Editing a minibinder against NsrR

The target is the HTH-type transcriptional regulator NsrR from Alicyclobacillus, or possibly one domain of it.

Target sequence: MNLTLFTDYALRVLIYTANQPAGKLVQVDEIARVYGISRNHLTKAVHRLGQVGYLETVRGRGGGMRLAMPPNDIRIGDVVRDGRRLRRSGVLCER

Starting binder sequence: SREEEIRFIEELERELDRVEASRASDAEKRRRIRRLIDDIPVSALPGAIYKRIYVLLAEVDGERSVDELIRRLRRLLREALRRLREALREER

Backbone model:
Amino acid sequence: MNLTLFTDYALRVLIYTANQPAGKLVQVDEIARVYGISRNHLTKAVHRLGQVGYLETVRGRGGGMRLAMPPNDIRIGDVVRDGRRLRRSGVLCER
Amino acid sequence: SREEEIRFIEELERELDRVEASRASDAEKRRRIRRLIDDIPVSALPGAIYKRIYVLLAEVDGERSVDELIRRLRRLLREALRRLREALREER
Repeated sequence: MNLTLFTDYALRVLIYTANQPAGKLVQVDEIARVYGISRNHLTKAVHRLGQVGYLETVRGRGGGMRLAMPPNDIRIGDVVRDGRRLRRSGVLCER
Repeated sequence: SREEEIRFIEELERELDRVEASRASDAEKRRRIRRLIDDIPVSALPGAIYKRIYVLLAEVDGERSVDELIRRLRRLLREALRRLREALREER
């Protein structure tokens, strides 16, 4: 099973966020700095993860993101399968 | 809970031992290994070890031997357990 770049970013976002204190809001810029990767690609991944239901995002000053479900309910295989669907959805239709 | 995650990873480790000991074909062993990797919760994979999961996912259907896949996955599960147990201690 091959990982796409989008799925790689999705896993990085979810893993980082899952290892933060419960309820802490995490910034995209923080993750981009930690992993040294494109903020633009992370922003796209975060948006799609919010649409699917993995993340809650809060806009504005003091905003960020946190998990929308218990961390132990997010399995690698589910993310990989969703990542393939999310990539194709982003190409074929916007969501 | 952390305790449930620990027991779950311990069961994955036992399942991996059964795969290793079985007389199943390499193809069936690879399918079982893939399912084991798929079941690892993201909370068990702090940043330092998640790159190893990418390597395993890329290699499960590739040229790496089943025995090497098993050794690498066992190491990953043990590291995940260590991290989960450390996290549980900090929560209490």

Every structure and every verdict on binding below comes from a computed prediction, not a measurement.

1. Which way does affinity move with the binder edits Ile53 to Leu and Leu57 to Gln, where the old side chains rest against target Ile76 and Leu3, respectively? Downward, by prediction, so the starting design remains the incumbent, the design on which the next round builds. Leu53 has no lasting contact with the target, and Gln57 lies against target Met1. Poorer hydrophobic packing from the binder's third helix is a plausible cause, though the two edits cannot be judged separately.

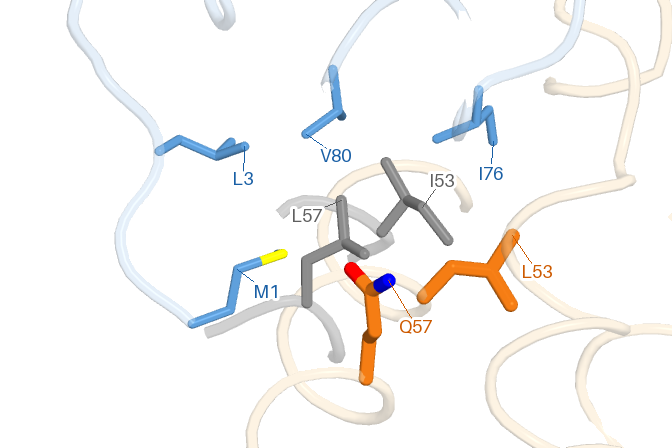
Ile53 to Leu and Leu57 to Gln, with old side chains gray, new ones orange, and target Met1, Leu3, Ile76 and Val80 blue. These views use one predicted model apiece and draw its polar contacts as dashes; the text counts only contacts that most of the models share.

2. Binder Glu5 only grazes target Asn72, and binder Gly47 has no settled partner. Does changing Glu5 to Asp and Gly47 to Pro damage the interface? No, binding is predicted to benefit, and both edits carry forward. Asp5 makes no stable contact, while Pro47 meets target Asn19. Proline may steady the start of the third helix, offsetting lost hydrogen bonds to target Arg12 and Arg75 elsewhere, but neither edit is tested alone.

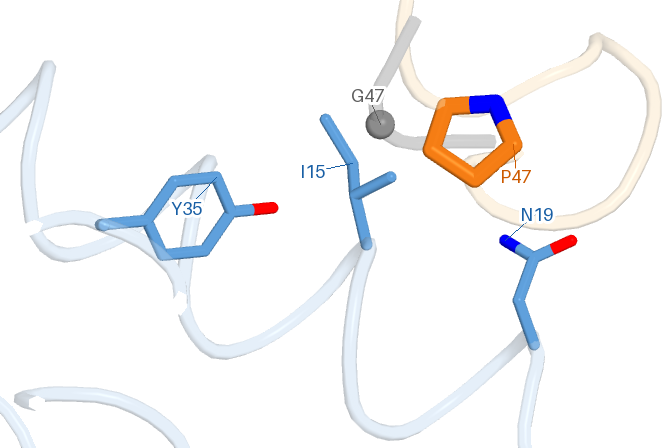
Gly47 to Pro, with target Ile15, Asn19 and Tyr35.

3. Binder Tyr50 touches target Ile15 and Ile76, while binder Tyr54 lies against target Leu3, Asp8 and Leu11 and hydrogen-bonds to Asp8. Suppose Tyr50 to Gln and Tyr54 to Trp are present: is this a poorer binder? Yes, a far poorer one by prediction, and the incumbent stays. Gln50 keeps target Ile15 and hydrogen-bonds to target Tyr35 but leaves Ile76. Trp54 touches target Leu3, Leu11, Arg12 and Ile15 but loses Asp8. The new contacts apparently cannot replace the fit of the tyrosines.

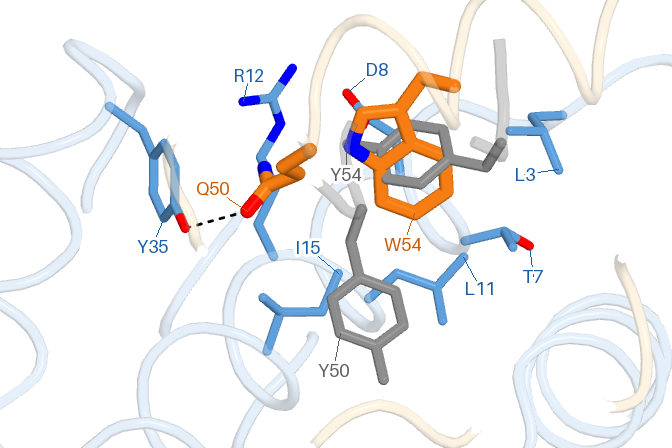
Tyr50 to Gln and Tyr54 to Trp, with the old binder overlaid on the new pose, near target Leu3, Asp8, Leu11, Arg12, Ile15 and Tyr35.

4. In the incumbent, Leu57 just brushes target Ile76 and Val80. Where does affinity go with Leu57 to Lys? The computed affinity falls, and the edit is dropped. Lys57 retains only a faint contact with Val80. Other contacts shift, with binder Pro47 leaving target Asn19 and binder Tyr50 leaving target Ile76. A charged side chain probably suits these nonpolar neighbors less well than leucine does.

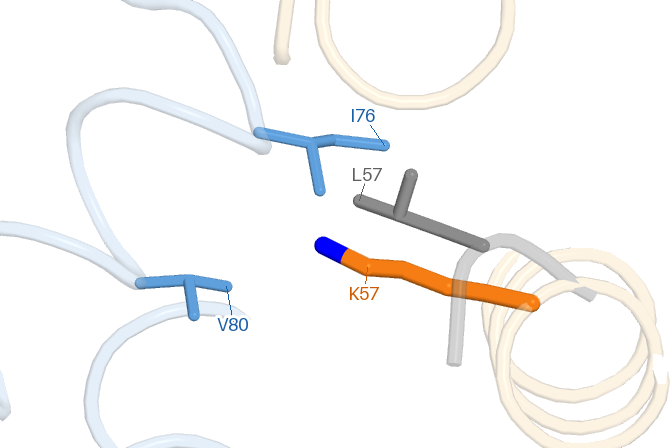
Leu57 to Lys, beside target Ile76 and Val80.

5. Pro41, in the binder loop between the second and third helices, sits against target Asn72. Does Pro41 to Asn harm the interface? Yes, binding is expected to suffer, so proline stays. Asn41 still touches Asn72, while the hydrogen bond to target Asp8 passes from binder Tyr54 to Tyr50. Since the local contact survives, proline's value may lie in holding the loop's shape.

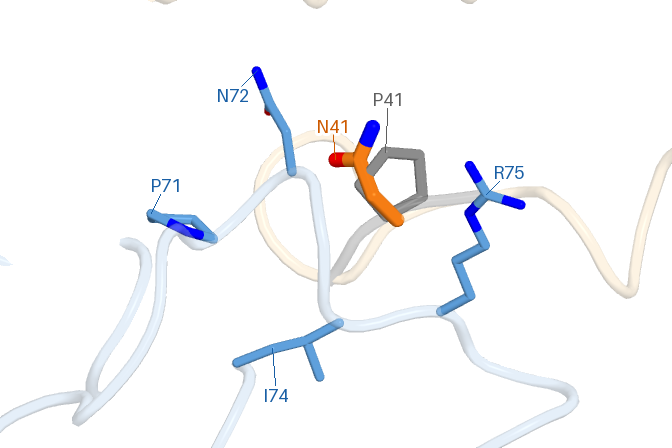
Pro41 to Asn, with target Pro71, Asn72, Ile74 and Arg75.

6. Binder Leu45 has no regular contact at this stage, and binder Tyr54 touches target Leu3, Asp8 and Leu11, hydrogen-bonding to Asp8. Would Leu45 to Gln with Tyr54 to Phe make a poorer binder? Yes, a much poorer one in the prediction, and neither is kept. Gln45 reaches target Ile76 and forms a backbone hydrogen bond with target Asn19. Phe54 keeps the ring's packing but has no hydroxyl to offer Asp8. That lost bond is a reasonable suspect, although Gln45 may share the blame.

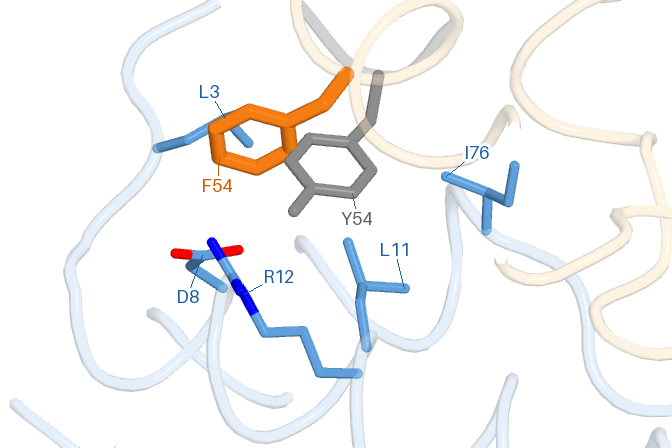
Tyr54 to Phe, among target Leu3, Asp8, Leu11, Arg12 and Ile76.

7. Asp38, in the binder's second helix, rests on target Gly77, shares a backbone hydrogen bond with it, and forms a salt bridge with target Arg81. Which way does affinity move with Asp38 to Asn? Hardly anywhere: predicted affinity stays about level, and the incumbent is retained. Asn38 keeps both interactions with Gly77 and gives up the salt bridge, which suggests that this charge pair adds little.

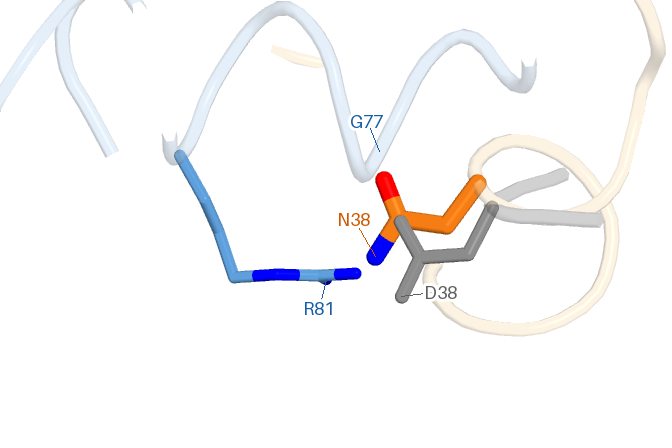
Asp38 to Asn, with target Gly77 and Arg81.

8. Does Asp38 to Ala, which shortens that same binder side chain beside target Gly77 and Arg81, damage the interface? No, modelled binding improves, and Ala38 joins the incumbent. Only the backbone hydrogen bond to Gly77 remains, so added contacts do not explain the gain. Alanine favors helices and has no polar side chain to strip of water, which may let the two backbones meet at lower cost.

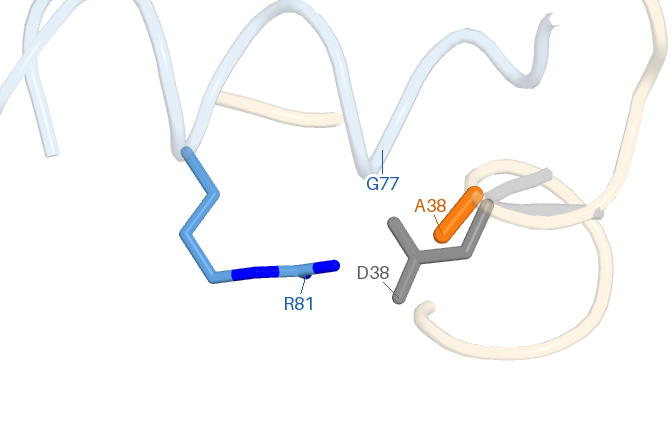
Asp38 to Ala, with target Gly77 and Arg81.

9. Binder Tyr50 leans on target Ile15 and Ile76. Suppose Tyr50 to Phe is present: does the binder become poorer? Yes, far poorer by prediction, so tyrosine stays. Phe50 touches the same isoleucines, but binder Ile40 loses its packing against target Ile76, and binder Lys51 loses its salt bridge to target Asp8. The hydroxyl seems to matter indirectly, perhaps by influencing how the binder sits, since it has no steady hydrogen bond to the target in the incumbent.

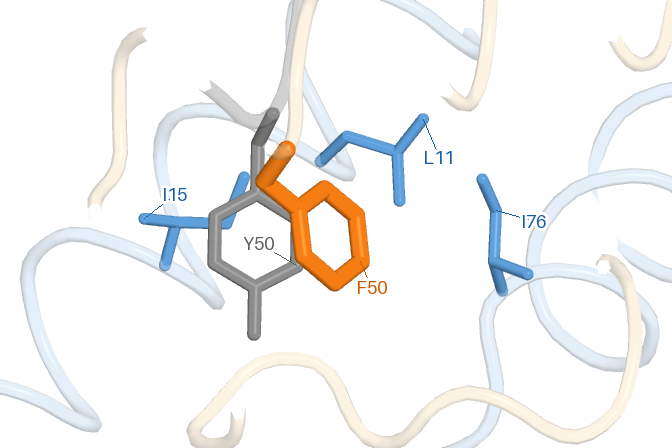
Tyr50 to Phe, near target Leu11, Ile15 and Ile76.

10. Binder Pro47 touches target Asn19, and binder Lys51 pairs with target Asp8 while lying near the like charge of target Arg12. Where do Pro47 to Val and Lys51 to His take the affinity? It is predicted to stay roughly put, and the incumbent is unchanged. Val47 contacts target Ile15 and Asn19, His51 hydrogen-bonds to Arg12, and binder Val42 picks up target Ala18 and Asn19. These gains may balance the loss of the salt bridge and of proline's rigidity.

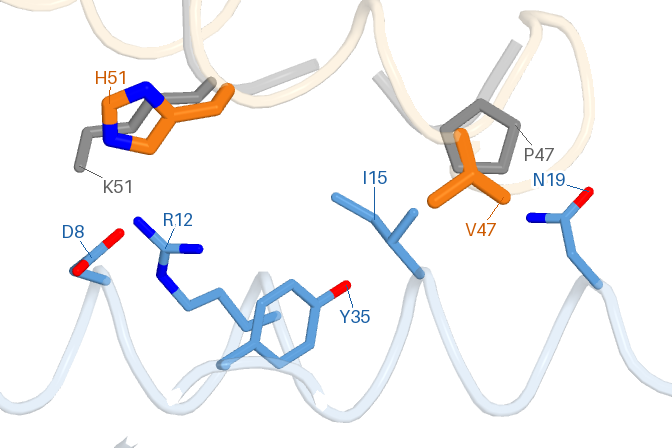
Pro47 to Val and Lys51 to His, with target Asp8, Arg12, Ile15, Asn19 and Tyr35.

11. Ile40, in the binder loop, holds target Ile76 through both packing and a backbone hydrogen bond. Does Ile40 to Tyr hurt the interface? Yes, computed binding suffers badly, and the edit is discarded. Tyr40 keeps both interactions, but nearby packing rearranges, with binder Val42 leaving target Ile15 and binder Tyr50 leaving Ile76. The larger ring may crowd a closely fitted hydrophobic cluster.

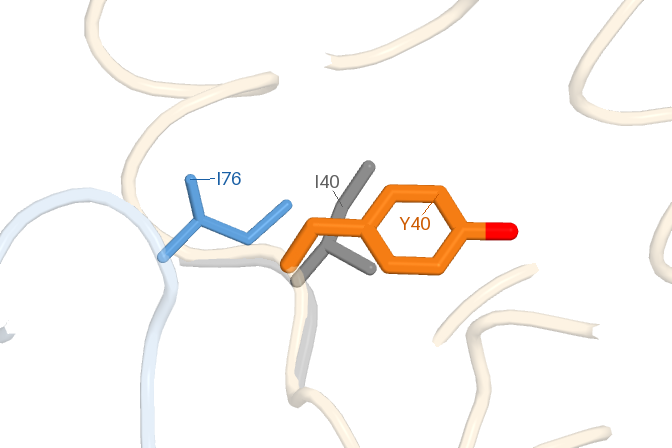
Ile40 to Tyr, beside target Ile76.

12. Binder Ala38 meets the target only through its backbone hydrogen bond to Gly77. Would Ala38 to Gln leave a poorer binder? Yes, the prediction is poorer, and alanine stays. Gln38 keeps that bond, rests against Gly77 and adds a backbone hydrogen bond to target Ile76, so the contacts alone do not explain the decline. Together with aspartate and asparagine, it suggests that larger polar side chains cost more here than they return.

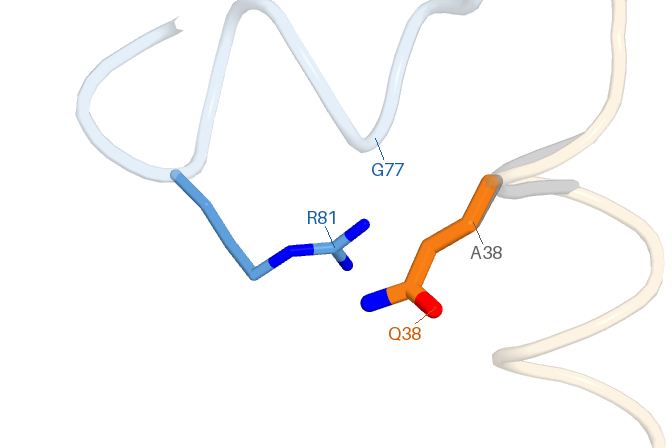
Ala38 to Gln, with target Gly77 and Arg81.

13. Binder Ser43 hydrogen-bonds to target Asn72, while binder Ala58 touches target Leu3 and shares a backbone hydrogen bond with target Met1. In which direction does affinity move with Ser43 to Ala and Ala58 to Val? Sharply downward, by prediction, and the incumbent stands. Ala43 trades its hydrogen bond for contact with target Pro71, Val58 merely skims target Asn2, and binder Ile40 loses its packing with target Ile76. The missing hydroxyl, the bulkier valine or both could be responsible.

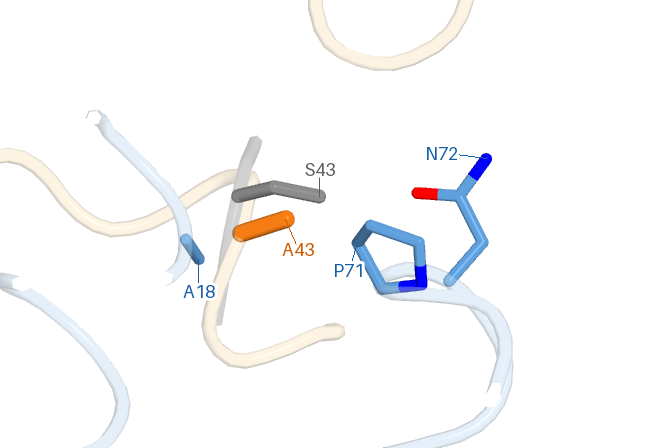
Ser43 to Ala, near target Ala18, Pro71 and Asn72.

14. Binder Leu57 lightly touches target Ile76, Gly77 and Val80. Does Leu57 to Glu damage the interface? Yes, predicted binding suffers greatly, and leucine is retained. Glu57 forms a salt bridge with target Arg84, but the bridge from binder Lys51 to target Asp8 disappears, as does packing by binder Pro47. As with lysine, placing a charge beside a nonpolar patch appears costly, even when it finds a partner.

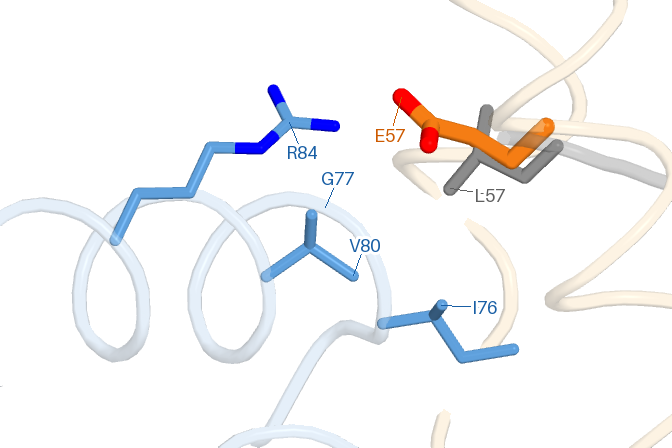
Leu57 to Glu, with target Ile76, Gly77, Val80 and Arg84.

15. Binder Asp39 scarcely reaches target Arg75, and binder Lys51 bridges to target Asp8 close to target Arg12. Suppose Asp39 to Tyr and Lys51 to Met are present: is the binder poorer? Yes, it is predicted to be far poorer, and both are dropped. Tyr39 makes a backbone hydrogen bond with Arg75, and Met51 lies against Arg12. Asp8 loses its salt bridge and hydrogen-bonds to binder Tyr50 instead of Tyr54. Disruption around Asp8 may explain the fall, though Tyr39 could contribute.

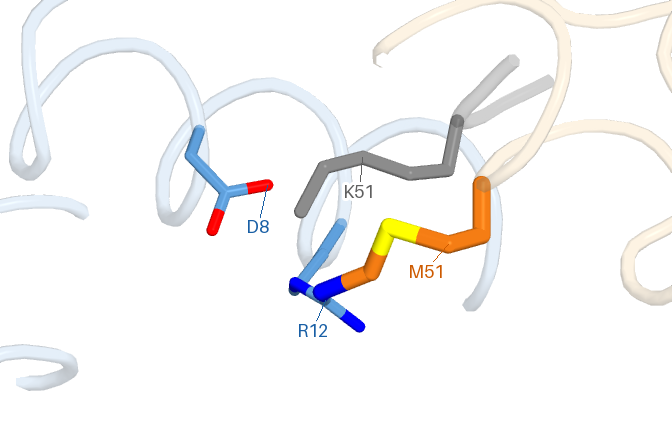
Lys51 to Met, with target Asp8 and Arg12.

16. Binder Arg34 has no consistent target contact, while binder Leu57 grazes target Ile76, Gly77 and Val80. Which way does affinity go with Arg34 to Lys and Leu57 to Glu? Steeply downward in the prediction, leaving the incumbent in place. Neither new side chain settles against the target, and binder Lys51 again loses target Asp8. Glu57 is the likelier cause, since it produces a large drop alone in round 14.

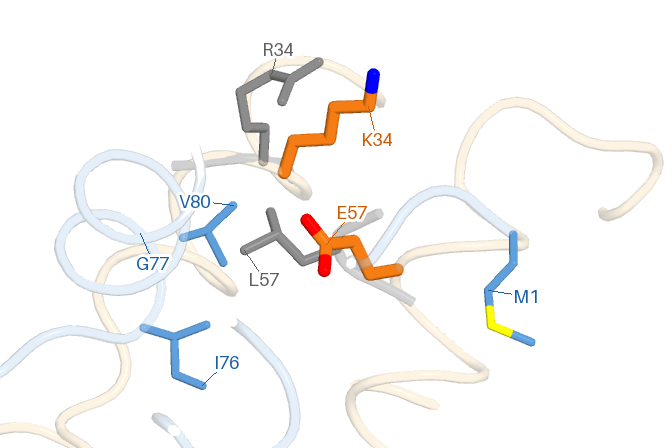
Arg34 to Lys and Leu57 to Glu, with target Met1, Ile76, Gly77 and Val80.

17. Binder Ile40 nestles against target Ile76, and their backbones hydrogen-bond. Does Ile40 to Leu harm the interface? Yes, modelled binding suffers severely, so isoleucine stays. Leu40 makes the same contacts, which leaves the result unexplained by them. Given the similar outcome with tyrosine, isoleucine's branching next to the backbone may be what shapes this loop to fit.

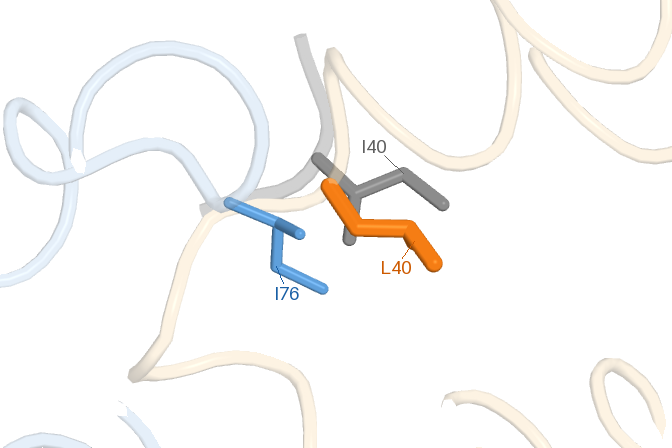
Ile40 to Leu, beside target Ile76.

The best design overall is the incumbent from round 8, carrying Glu5 to Asp, Asp38 to Ala and Gly47 to Pro. It is predicted to bind far better than the starting design, and its interface is modelled with confidence.

Final sequence: SREEDIRFIEELERELDRVEASRASDAEKRRRIRRLIADIPVSALPPAIYKRIYVLLAEVDGERSVDELIRRLRRLLREALRRLREALREER

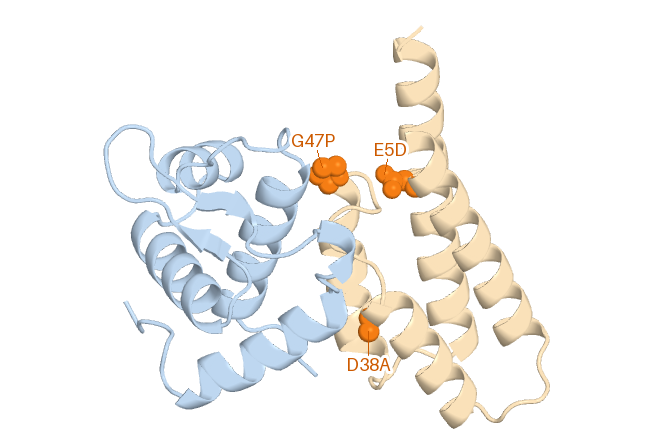
The whole final complex, with the target pale blue, the binder pale orange and side chains that differ from the start as orange spheres.

The predictions favor a binder whose backbone pairs with target Ile74, Ile76 and Gly77, here through binder Val42, Ile40 and Ala38. Along this stretch of the binder, they prefer small alanine at 38, isoleucine over leucine or tyrosine at 40, and rigid proline at 41. Binder Ser43 adds a hydrogen bond to target Asn72 and binder Pro47 meets target Asn19, though neither position is tested alone.

On the binder's third helix, the predictions favor tyrosines at 50 and 54 to cover target Leu3, Leu11, Ile15 and Ile76. The evidence for the Tyr50 hydroxyl is direct. Support for binder Tyr54 and Lys51 as partners of target Asp8, and for a small residue at binder position 58, comes from paired edits. Binder position 57 does best with nonpolar leucine, despite its light contacts.

The changes to avoid in the binder are a charge at 57, larger polar side chains at 38, and seemingly mild swaps such as Ile40 to Leu or Tyr50 to Phe. In these predictions, an extra hydrogen bond or salt bridge seldom repays disturbing the fit around target Ile76 and Asp8.